The target was an acyl carrier protein from Alphaproteobacteria, a member of the family that holds growing acyl chains during biosynthesis. The site was a largely helical patch of hydrophobic side chains with a polar, partly acidic rim.

Target sequence: MIVSPYQLVAEALNCDPASLNAGSGLNRHPDWDSMGHLNVMLALERLYGIEINDQSIVRFGAMAEIIAHHSGMTGNGG

Starting design, an 86-residue minibinder: MKSRREIIAENYEEYKERFRERMRELAEEFERLDSEDAREMAEALRAEIREILEELSPEEIVEMFFNNEPIYIYLRYRRALRKLKQ

Here is the predicted structure of the unmutated complex.
Amino acid sequence: MIVSPYQLVAEALNCDPASLNAGSGLNRHPDWDSMGHLNVMLALERLYGIEINDQSIVRFGAMAEIIAHHSGMTGNGG
Amino acid sequence: MKSRREIIAENYEEYKERFRERMRELAEEFERLDSEDAREMAEALRAEIREILEELSPEEIVEMFFNNEPIYIYLRYRRALRKLKQ
């Protein structure tokens, strides 16, 4: 079972999942600061298998991108 | 409306402590390996964090957090740790 994106991010940020929405992201949420984003990236690597690099650090600073990635993982990969 | 730099500056001590603690945990992972190379890496890591947090000006530290530099510092040492575990 692939962990839901809201749960993944909420645990990494140590915040209530209900405080997150698709518009959340690095510096667009009180708990999503640089240290929080490190925790998000580590969680994405561990649970989604995302490679951490300069590109992914920027890309996955947006909740919408994490949600979109998760949707691709739960769909049939072709 | 407060700028991102102002938010970091207002929470300065919290940012420093979170960074210090995360790096300390990583140094301990190096130390748990039974090797001289790992011990040397832990010493280098601890020395770098001490230099950053105790010798840089508050302005320089705020800029470091603004530029997300702690993420890259952490990952550099984490990559080194993974190589030593191989």
């Amino acid at each position: 079972m692939i962990v839901s994106p809201y749960q993944l991010v909420a645990e990494a940020l140590n915040c209530d999942p209900a405080s997150l929405n698709a518009g959340s992201g690095l510096n667009r949420h009180p708990d999503w600061d640089s240290m929080g984003h490190l925790n998000v990236m580590l969680a994405l690597e561990r649970l989604y298998g995302i490679e951490i690099n300069d590109q992914s650090i920027v890309r996955f600073g947006a909740m919408a991108e994490i949600i979109a990635h998760h949707s691709g993982m739960t769909g049939n990969g072709g | 409306m407060k700028s991102r730099r102002e938010i970091i500056a207002e929470n300065y001590e919290e940012y420093k402590e979170r960074f210090r603690e995360r790096m300390r945990e990583l140094a301990e992972e190096f130390e748990r390996l039974d090797s001289e190379d790992a011990r040397e890496m832990a010493e280098a890591l601890r020395a770098e964090i001490r230099e950053i947090l105790e010798e840089l000006s508050p302005e320089e530290i705020v800029e470091m957090f603004f530029n997300n530099e702690p993420i890259y510092i952490y990952l550099r040492y984490r990559r080194a740790l993974r190589k030593l575990k191989q």

On the target, Met35, Leu38, Leu42, Ile52 and Ile57 formed the hydrophobic patch, bordered by Asn27, Asp33, Ser34, His37, Asn39, Glu45 and Asp54. The binder met it mainly with helices 1 and 4. Every structure and every effect on binding described here was computed, and none was measured. Each step mutated the current lead, the best design up to that point, and was compared with it.

## Step 1: Arg4 and Tyr72

The binder's Arg4 hydrogen-bonded to and lay against target Asn27, while its Tyr72 rested on target Ile57. Together, p.Arg4Gln and p.Tyr72Phe were predicted to be tolerated, and the starting design remained the lead. Gln4 still touched Asn27 without the hydrogen bond, and Phe72 only grazed Asp54 and Ile57. Neither original interaction seemed essential, although a new bond from the binder's Phe65 backbone to Ser34 may have compensated.

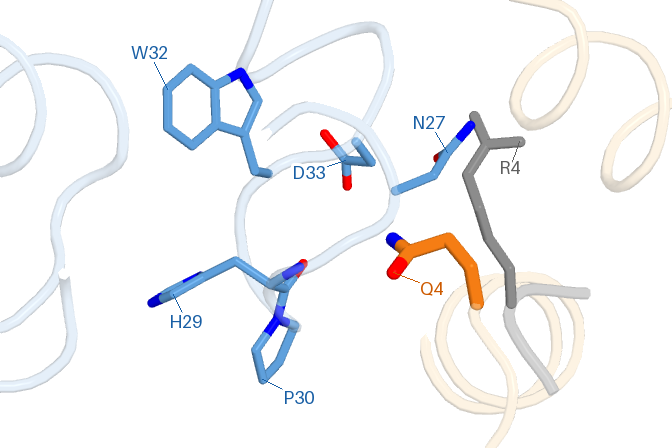
p.Arg4Gln near target Asn27 and Asp33, with the old binder laid onto the new pose, the old side chain gray, the new one orange and target residues blue. Throughout, dashed lines are the polar contacts of just the one model drawn; the text follows the consensus of the predictions, so the two can differ.

## Step 2: Phe19, Arg79 and Arg82

This step combined p.Phe19Arg, p.Arg79Val and p.Arg82Tyr. Phe19 had packed against target Met35, Arg82 had formed a salt bridge with Glu45, and Arg79 had no steady partner. The variant ranked far lower and was dropped. Its placement on the target was uncertain. Putting a charge in place of the ring beside Met35 was a plausible cause, but the other mutations could have contributed.

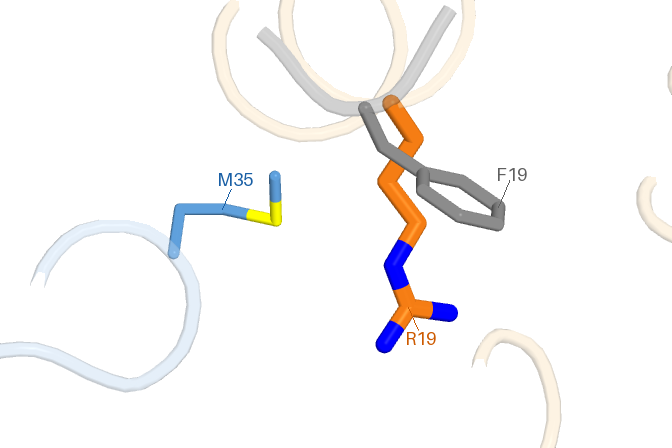
p.Phe19Arg beside target Met35, with the variant laid onto the earlier design's pose.

## Step 3: Phe19, Arg22 and Leu75

Binder Phe19 and Arg22 both leaned on target Met35, Arg22 also hydrogen-bonded to Asn39, and Leu75 touched Ile52. Introducing p.Phe19Tyr, p.Arg22Asn and p.Leu75Gly was predicted to impair binding, so the lead stood. No reliable pose emerged. Asparagine has less reach than arginine and glycine has no side chain, so packing may have thinned on both helices.

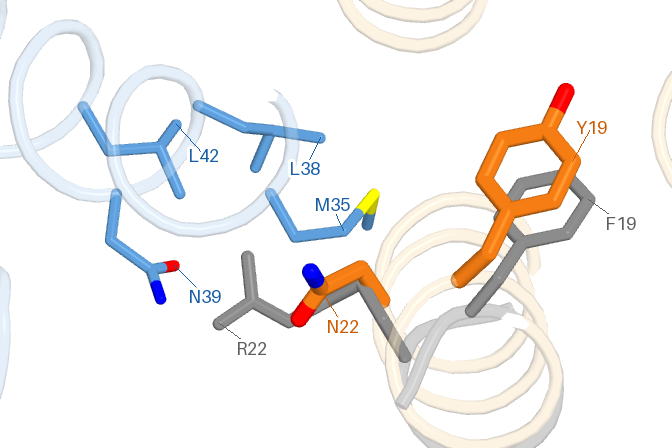
p.Arg22Asn and p.Phe19Tyr with target Met35, Leu38, Asn39 and Leu42.

## Step 4: Ile71

The single mutation p.Ile71Gly altered a helix 4 residue that nestled against target His37 and Leu38. It was predicted to be severely damaging and was discarded. The complex could no longer be modelled with confidence. Glycine probably left a hole in the interface and may also have loosened the helix.

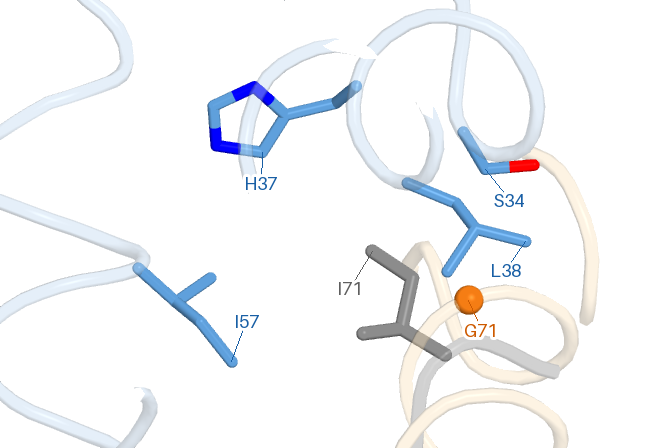
p.Ile71Gly among target Ser34, His37, Leu38 and Ile57.

## Step 5: Asn68

Asn68, in the binder loop before helix 4, lay against target Ser34. With p.Asn68Asp the design ranked higher and became the current lead. Asp68 kept that contact and hydrogen-bonded to Asn27 and Ser34, suggesting that a carboxylate was the better acceptor here. Helix 4 contacts also shifted: Leu75 reached Asn53 and Asp54, and Arg79 paired with Asp54, while Tyr74 and Arg78 left Leu42 and Arg82 lost its bridge to Glu45.

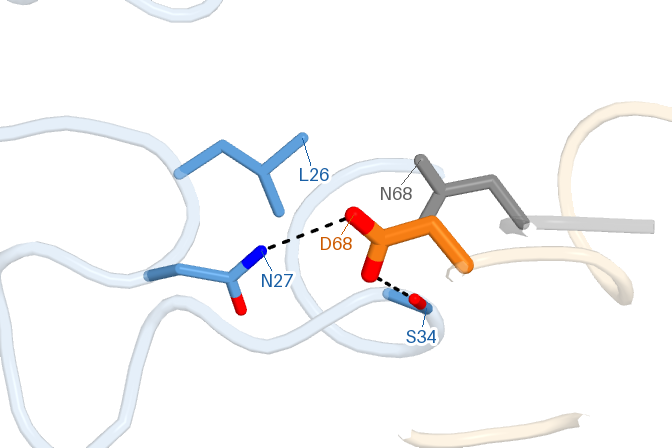
p.Asn68Asp with target Leu26, Asn27 and Ser34.

## Step 6: Tyr74

Next came p.Tyr74Phe, at a helix 4 position resting on target Leu38. The ranking was essentially unchanged, and the mutation was not kept. Phe74 touched both Leu38 and Leu42, and binder Arg22 and Pro70 picked up Leu42 and Met35 respectively. The loss of the bond between Asp68 and Ser34 may have offset this extra packing.

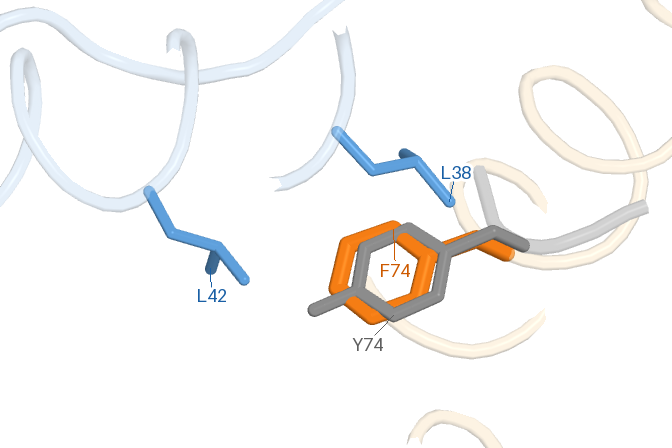
p.Tyr74Phe next to target Leu38 and Leu42.

## Step 7: Tyr74, Arg78 and Arg79

Here p.Tyr74Phe was joined by p.Arg78Lys and p.Arg79Lys. Tyr74 had touched target Leu38, and the arginines had formed salt bridges with Glu45 and Asp54 respectively. The trio was predicted to improve binding, and all three were carried forward.

Both bridges survived, Lys78 also lay against Ile52, and Phe74 spanned Leu38 and Leu42. Binder Arg22 gained Leu42 and Ile71 gained Leu26, while Asp68 lost its bond to Ser34. Since Phe74 alone had been neutral, one or both lysines probably mattered, perhaps by keeping the charge in a slimmer side chain.

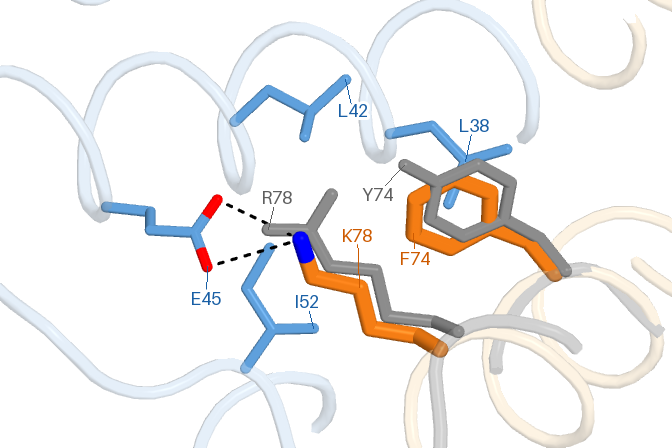
p.Arg78Lys and p.Tyr74Phe with target Leu38, Leu42, Glu45 and Ile52.

## Step 8: Arg4, Tyr15 and Phe19

Helix 1 received p.Arg4Glu, p.Tyr15Phe and p.Phe19Tyr. The original residues had, in that order, hydrogen-bonded to target Asn27, hydrogen-bonded to Asp33 and packed against Met35. This design ranked much lower and was set aside. Glu4 scarcely reached Asn27, Phe15 touched Asp33 without a hydroxyl to bond with, and Tyr19 stayed on Met35. Lost hydrogen bonds and added negative charge near Asp33 were plausible causes that could not be separated.

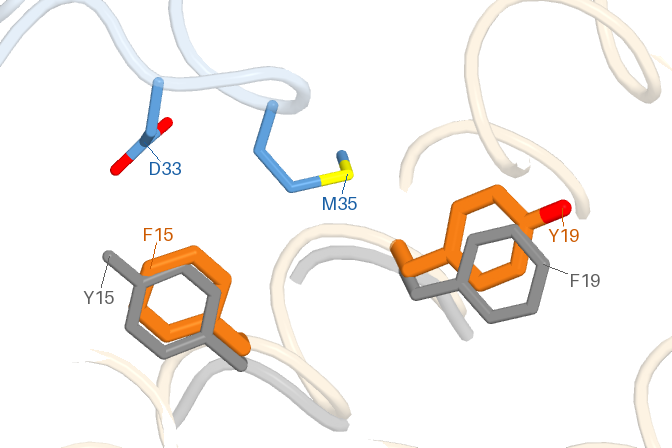
p.Tyr15Phe and p.Phe19Tyr beside target Asp33 and Met35.

## Step 9: Arg22

In the current lead, Arg22 lay across target Met35 and Leu42 and hydrogen-bonded to Asn39. On its own, p.Arg22Val was predicted to be damaging, and arginine stayed. Val22 retained only Leu42, and binder Arg18 lost its salt bridge to Asp33, though a few contacts formed elsewhere. Arginine apparently did two jobs, packing with its long stem and bonding with its tip, and valine was too short and nonpolar to match it.

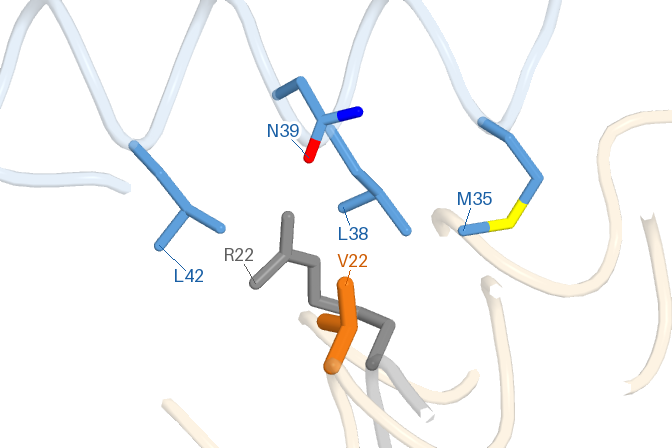
p.Arg22Val with target Met35, Leu38, Asn39 and Leu42.

## Step 10: Arg4, Arg24 and Asp37

Of the binder residues changed by p.Arg4Lys, p.Arg24Gly and p.Asp37Glu, only Arg4 had a steady target partner, Asn27. The combination ranked lower and was not adopted. Lys4 preserved the hydrogen bond and packing, but Leu75 and Lys79 both lost target Asp54, while Phe74 gained Ile52. Glycine within helix 1 might have unsettled the fold, although no variant tested it alone.

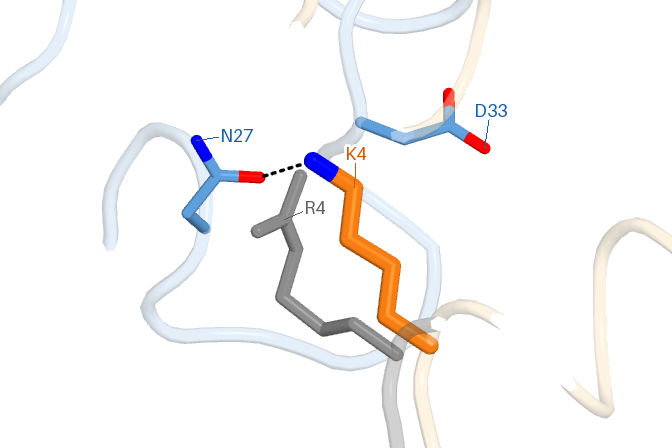
p.Arg4Lys near target Asn27 and Asp33.

## Step 11: Arg4, Glu21 and Phe74

The mutations were p.Arg4Gly, p.Glu21Asp and p.Phe74Tyr. Arg4 had bonded to target Asn27, Phe74 had covered Leu38 and Leu42, and Glu21 had no lasting contact. Binding was predicted to be greatly impaired, leaving the lead in place. No dependable pose was found. Tyrosine had served at position 74 earlier, so suspicion fell more on glycine and aspartate, both poor helix formers.

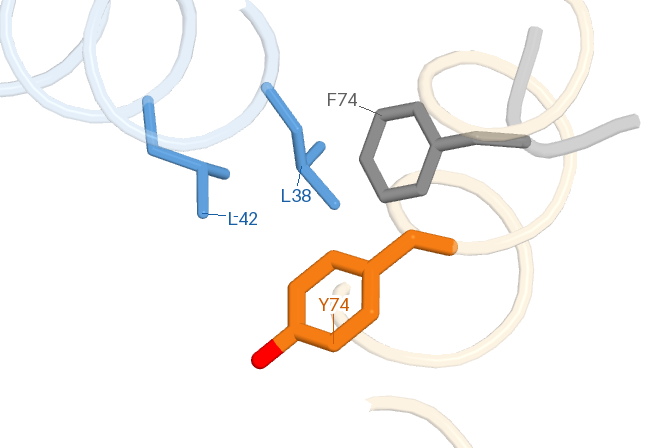
p.Phe74Tyr next to target Leu38 and Leu42.

## Step 12: Met64

Met64, in binder helix 3, made no steady contact with the target. Replacing it through p.Met64Phe gave a lower-ranking design, which was dropped. Phe64 made no contact either, while Leu75 lost target Asp54 and Phe74 gained Ile52. These shifts explained little; the rigid ring may have disturbed the binder's own packing.

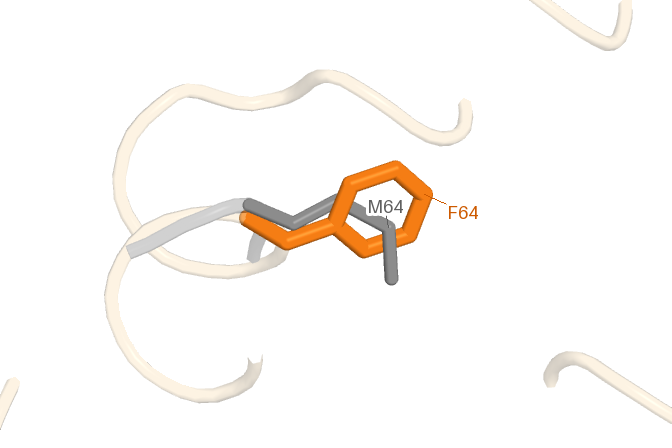
p.Met64Phe, with no target residue close enough to be drawn.

## Step 13: Phe19 and Phe74

Two binder rings were exchanged by p.Phe19Lys and p.Phe74Leu, the first having sat on target Met35 and the second on Leu38 and Leu42. The pair was predicted to be highly damaging and went no further. The binder could not be placed reliably. A charge beside Met35, reduced coverage of the leucines, or both could have been responsible.

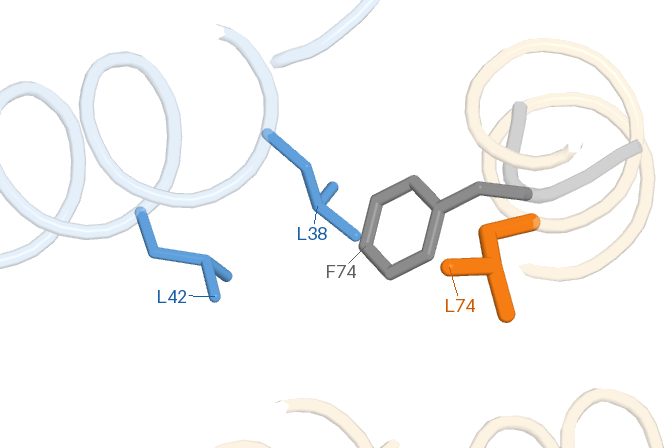
p.Phe74Leu next to target Leu38 and Leu42.

## Step 14: Arg32

The mutation p.Arg32Glu reversed the charge of a helix 1 residue with no steady target partner. It was predicted to be tolerated, without displacing the current lead. Glu32 also stayed clear of the target, which probably explained why its charge mattered so little.

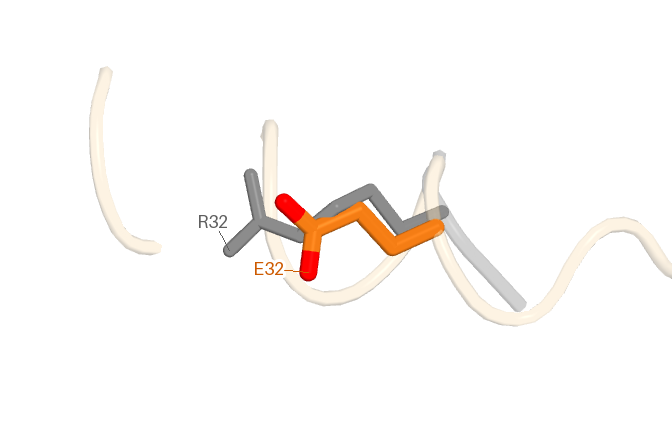
p.Arg32Glu, with no target residue near enough to show.

## Step 15: Tyr12 and Arg82

This step paired p.Tyr12Ile with p.Arg82Val. Binder Tyr12 had no regular contact, whereas Arg82 by now touched target Glu51 and hydrogen-bonded to the backbone of Ile52. The pair was predicted to be advantageous, and the variant took over as the current lead. Neither new residue held a target contact, so the interface did not explain the gain. Arg82's interactions were evidently dispensable, but neither mutation could be credited alone.

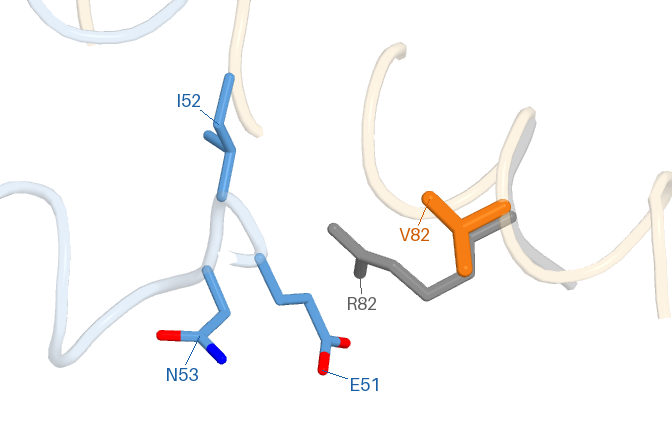
p.Arg82Val near target Glu51, Ile52 and Asn53.

## Step 16: Phe19 and Arg22

Binder Phe19 and Arg22 shared target Met35, with Arg22 also reaching Leu42 and Asn39. The variant carrying p.Phe19His and p.Arg22Glu ranked far below the lead and was discarded. Its pose was uncertain. A more polar ring and a shorter, acidic side chain probably suited Met35 poorly, and glutamate could not donate a hydrogen bond as arginine had.

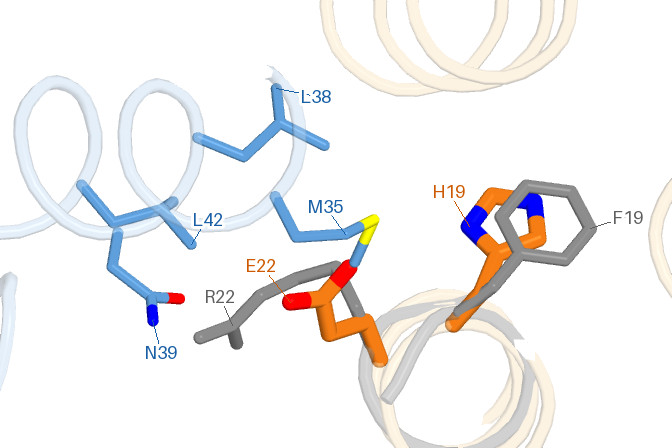
p.Arg22Glu and p.Phe19His with target Met35, Leu38, Asn39 and Leu42, the variant laid onto the earlier design's pose.

## Step 17: Met23 and Lys83

In p.Met23Leu and p.Lys83Arg, the first binder residue had just brushed target Leu38 and the second had no steady partner. Together they were predicted to impair binding sharply, and neither was kept. Neither new residue engaged the target, while Arg22 lost its packing on Met35 and Leu42, and Pro70 lost Met35. Branched leucine may have displaced neighboring Arg22, although the two mutations were not tested apart.

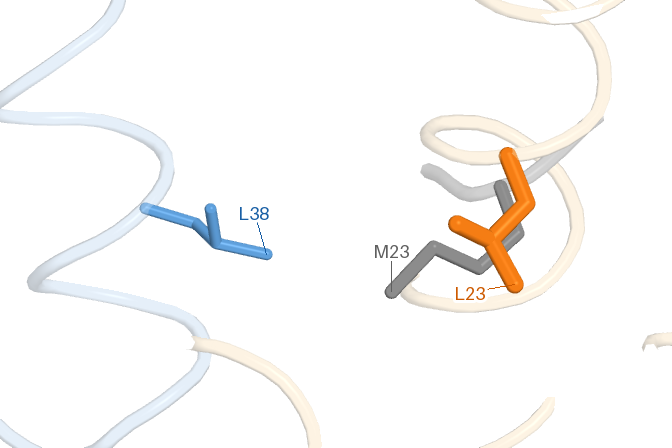
p.Met23Leu near target Leu38.

## Step 18: Ile61 and Met64

Helix 3 received p.Ile61Val and p.Met64Phe, both at positions without steady target contacts. The design ranked lower, so the lead was retained. The new residues stayed off the target, yet Arg18 lost its bridge to Asp33 and Arg22 slipped from Met35 and Leu42, while Pro70 gained Ser34. As in step 12, altered packing within the binder may have carried through to the interface.

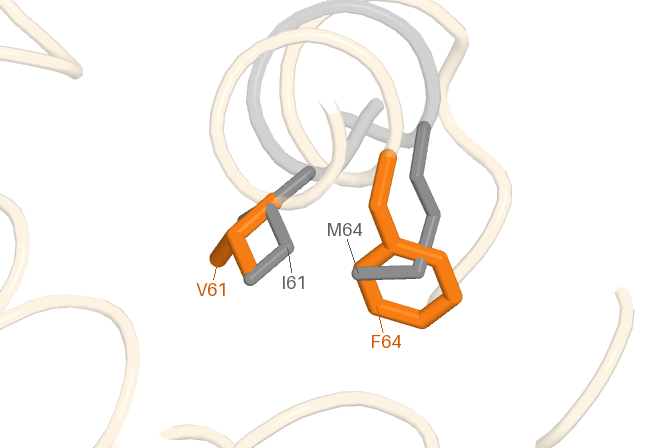
p.Ile61Val and p.Met64Phe, with no target residue close enough to be drawn.

## Step 19: Glu48

Glu48, in binder helix 2, had no stable contact with the target. The mutation p.Glu48Phe was predicted to be very damaging and was not adopted. No trustworthy pose remained, and contacts offered no explanation. Exchanging a charge for a bulky hydrophobic ring might have disrupted the binder's fold.

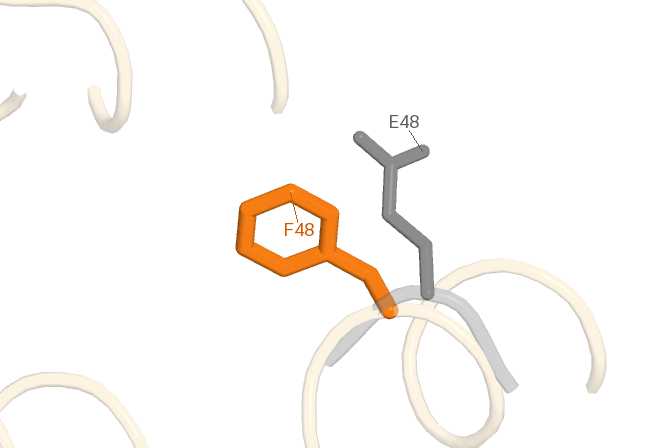
p.Glu48Phe, with no target residue within drawing range.

## The final design and the target's preferences

The best design came from step 15 and carried p.Tyr12Ile, p.Asn68Asp, p.Tyr74Phe, p.Arg78Lys, p.Arg79Lys and p.Arg82Val. It ranked far higher than the starting design, and its interface was predicted with confidence.

Final design: MKSRREIIAENIEEYKERFRERMRELAEEFERLDSEDAREMAEALRAEIREILEELSPEEIVEMFFNDEPIYIFLRYKKALVKLKQ

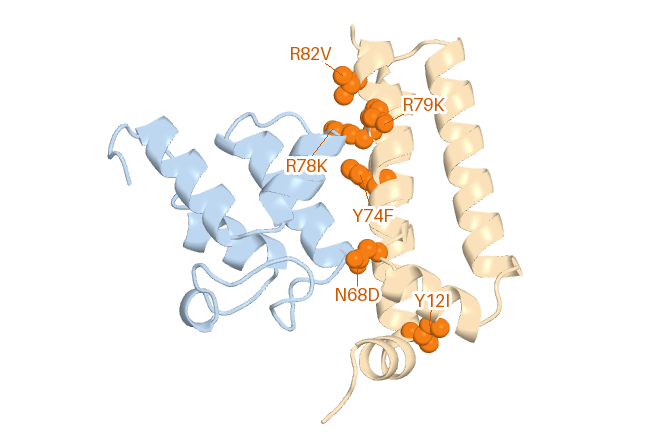
The whole final complex, with the target pale blue, the binder pale orange and the side chains that differ from the start as orange spheres.

The predictions favored hydrophobic cover for the center of the site. Binder Phe19, Phe65, Pro70 and the stems of Arg18 and Arg22 surrounded target Met35. Ile71 lay against Leu26, Ser34, His37, Leu38 and Ile57, an aromatic ring at 74 covered Leu38 and Leu42, and Leu75 met Ile52 and Ile57. Single mutations gave the clearest support for a substantial side chain at 71 and a long one with a hydrogen-bonding tip at 22, reaching Asn39.

At the rim, they favored complementary polar groups: binder Asp68 and Arg4 toward Asn27, Tyr15 and Arg18 toward Asp33, and Lys78 and Lys79 toward Glu45 and Asp54. The contacts of Arg82 appeared expendable.

The predictions argued against glycine in the helices, shortening Arg22, and polar or charged replacements for Phe19, although Phe19 was only ever changed alongside other residues. They also disfavored phenylalanine at binder positions 48 and 64, even though neither position had a steady contact with the target.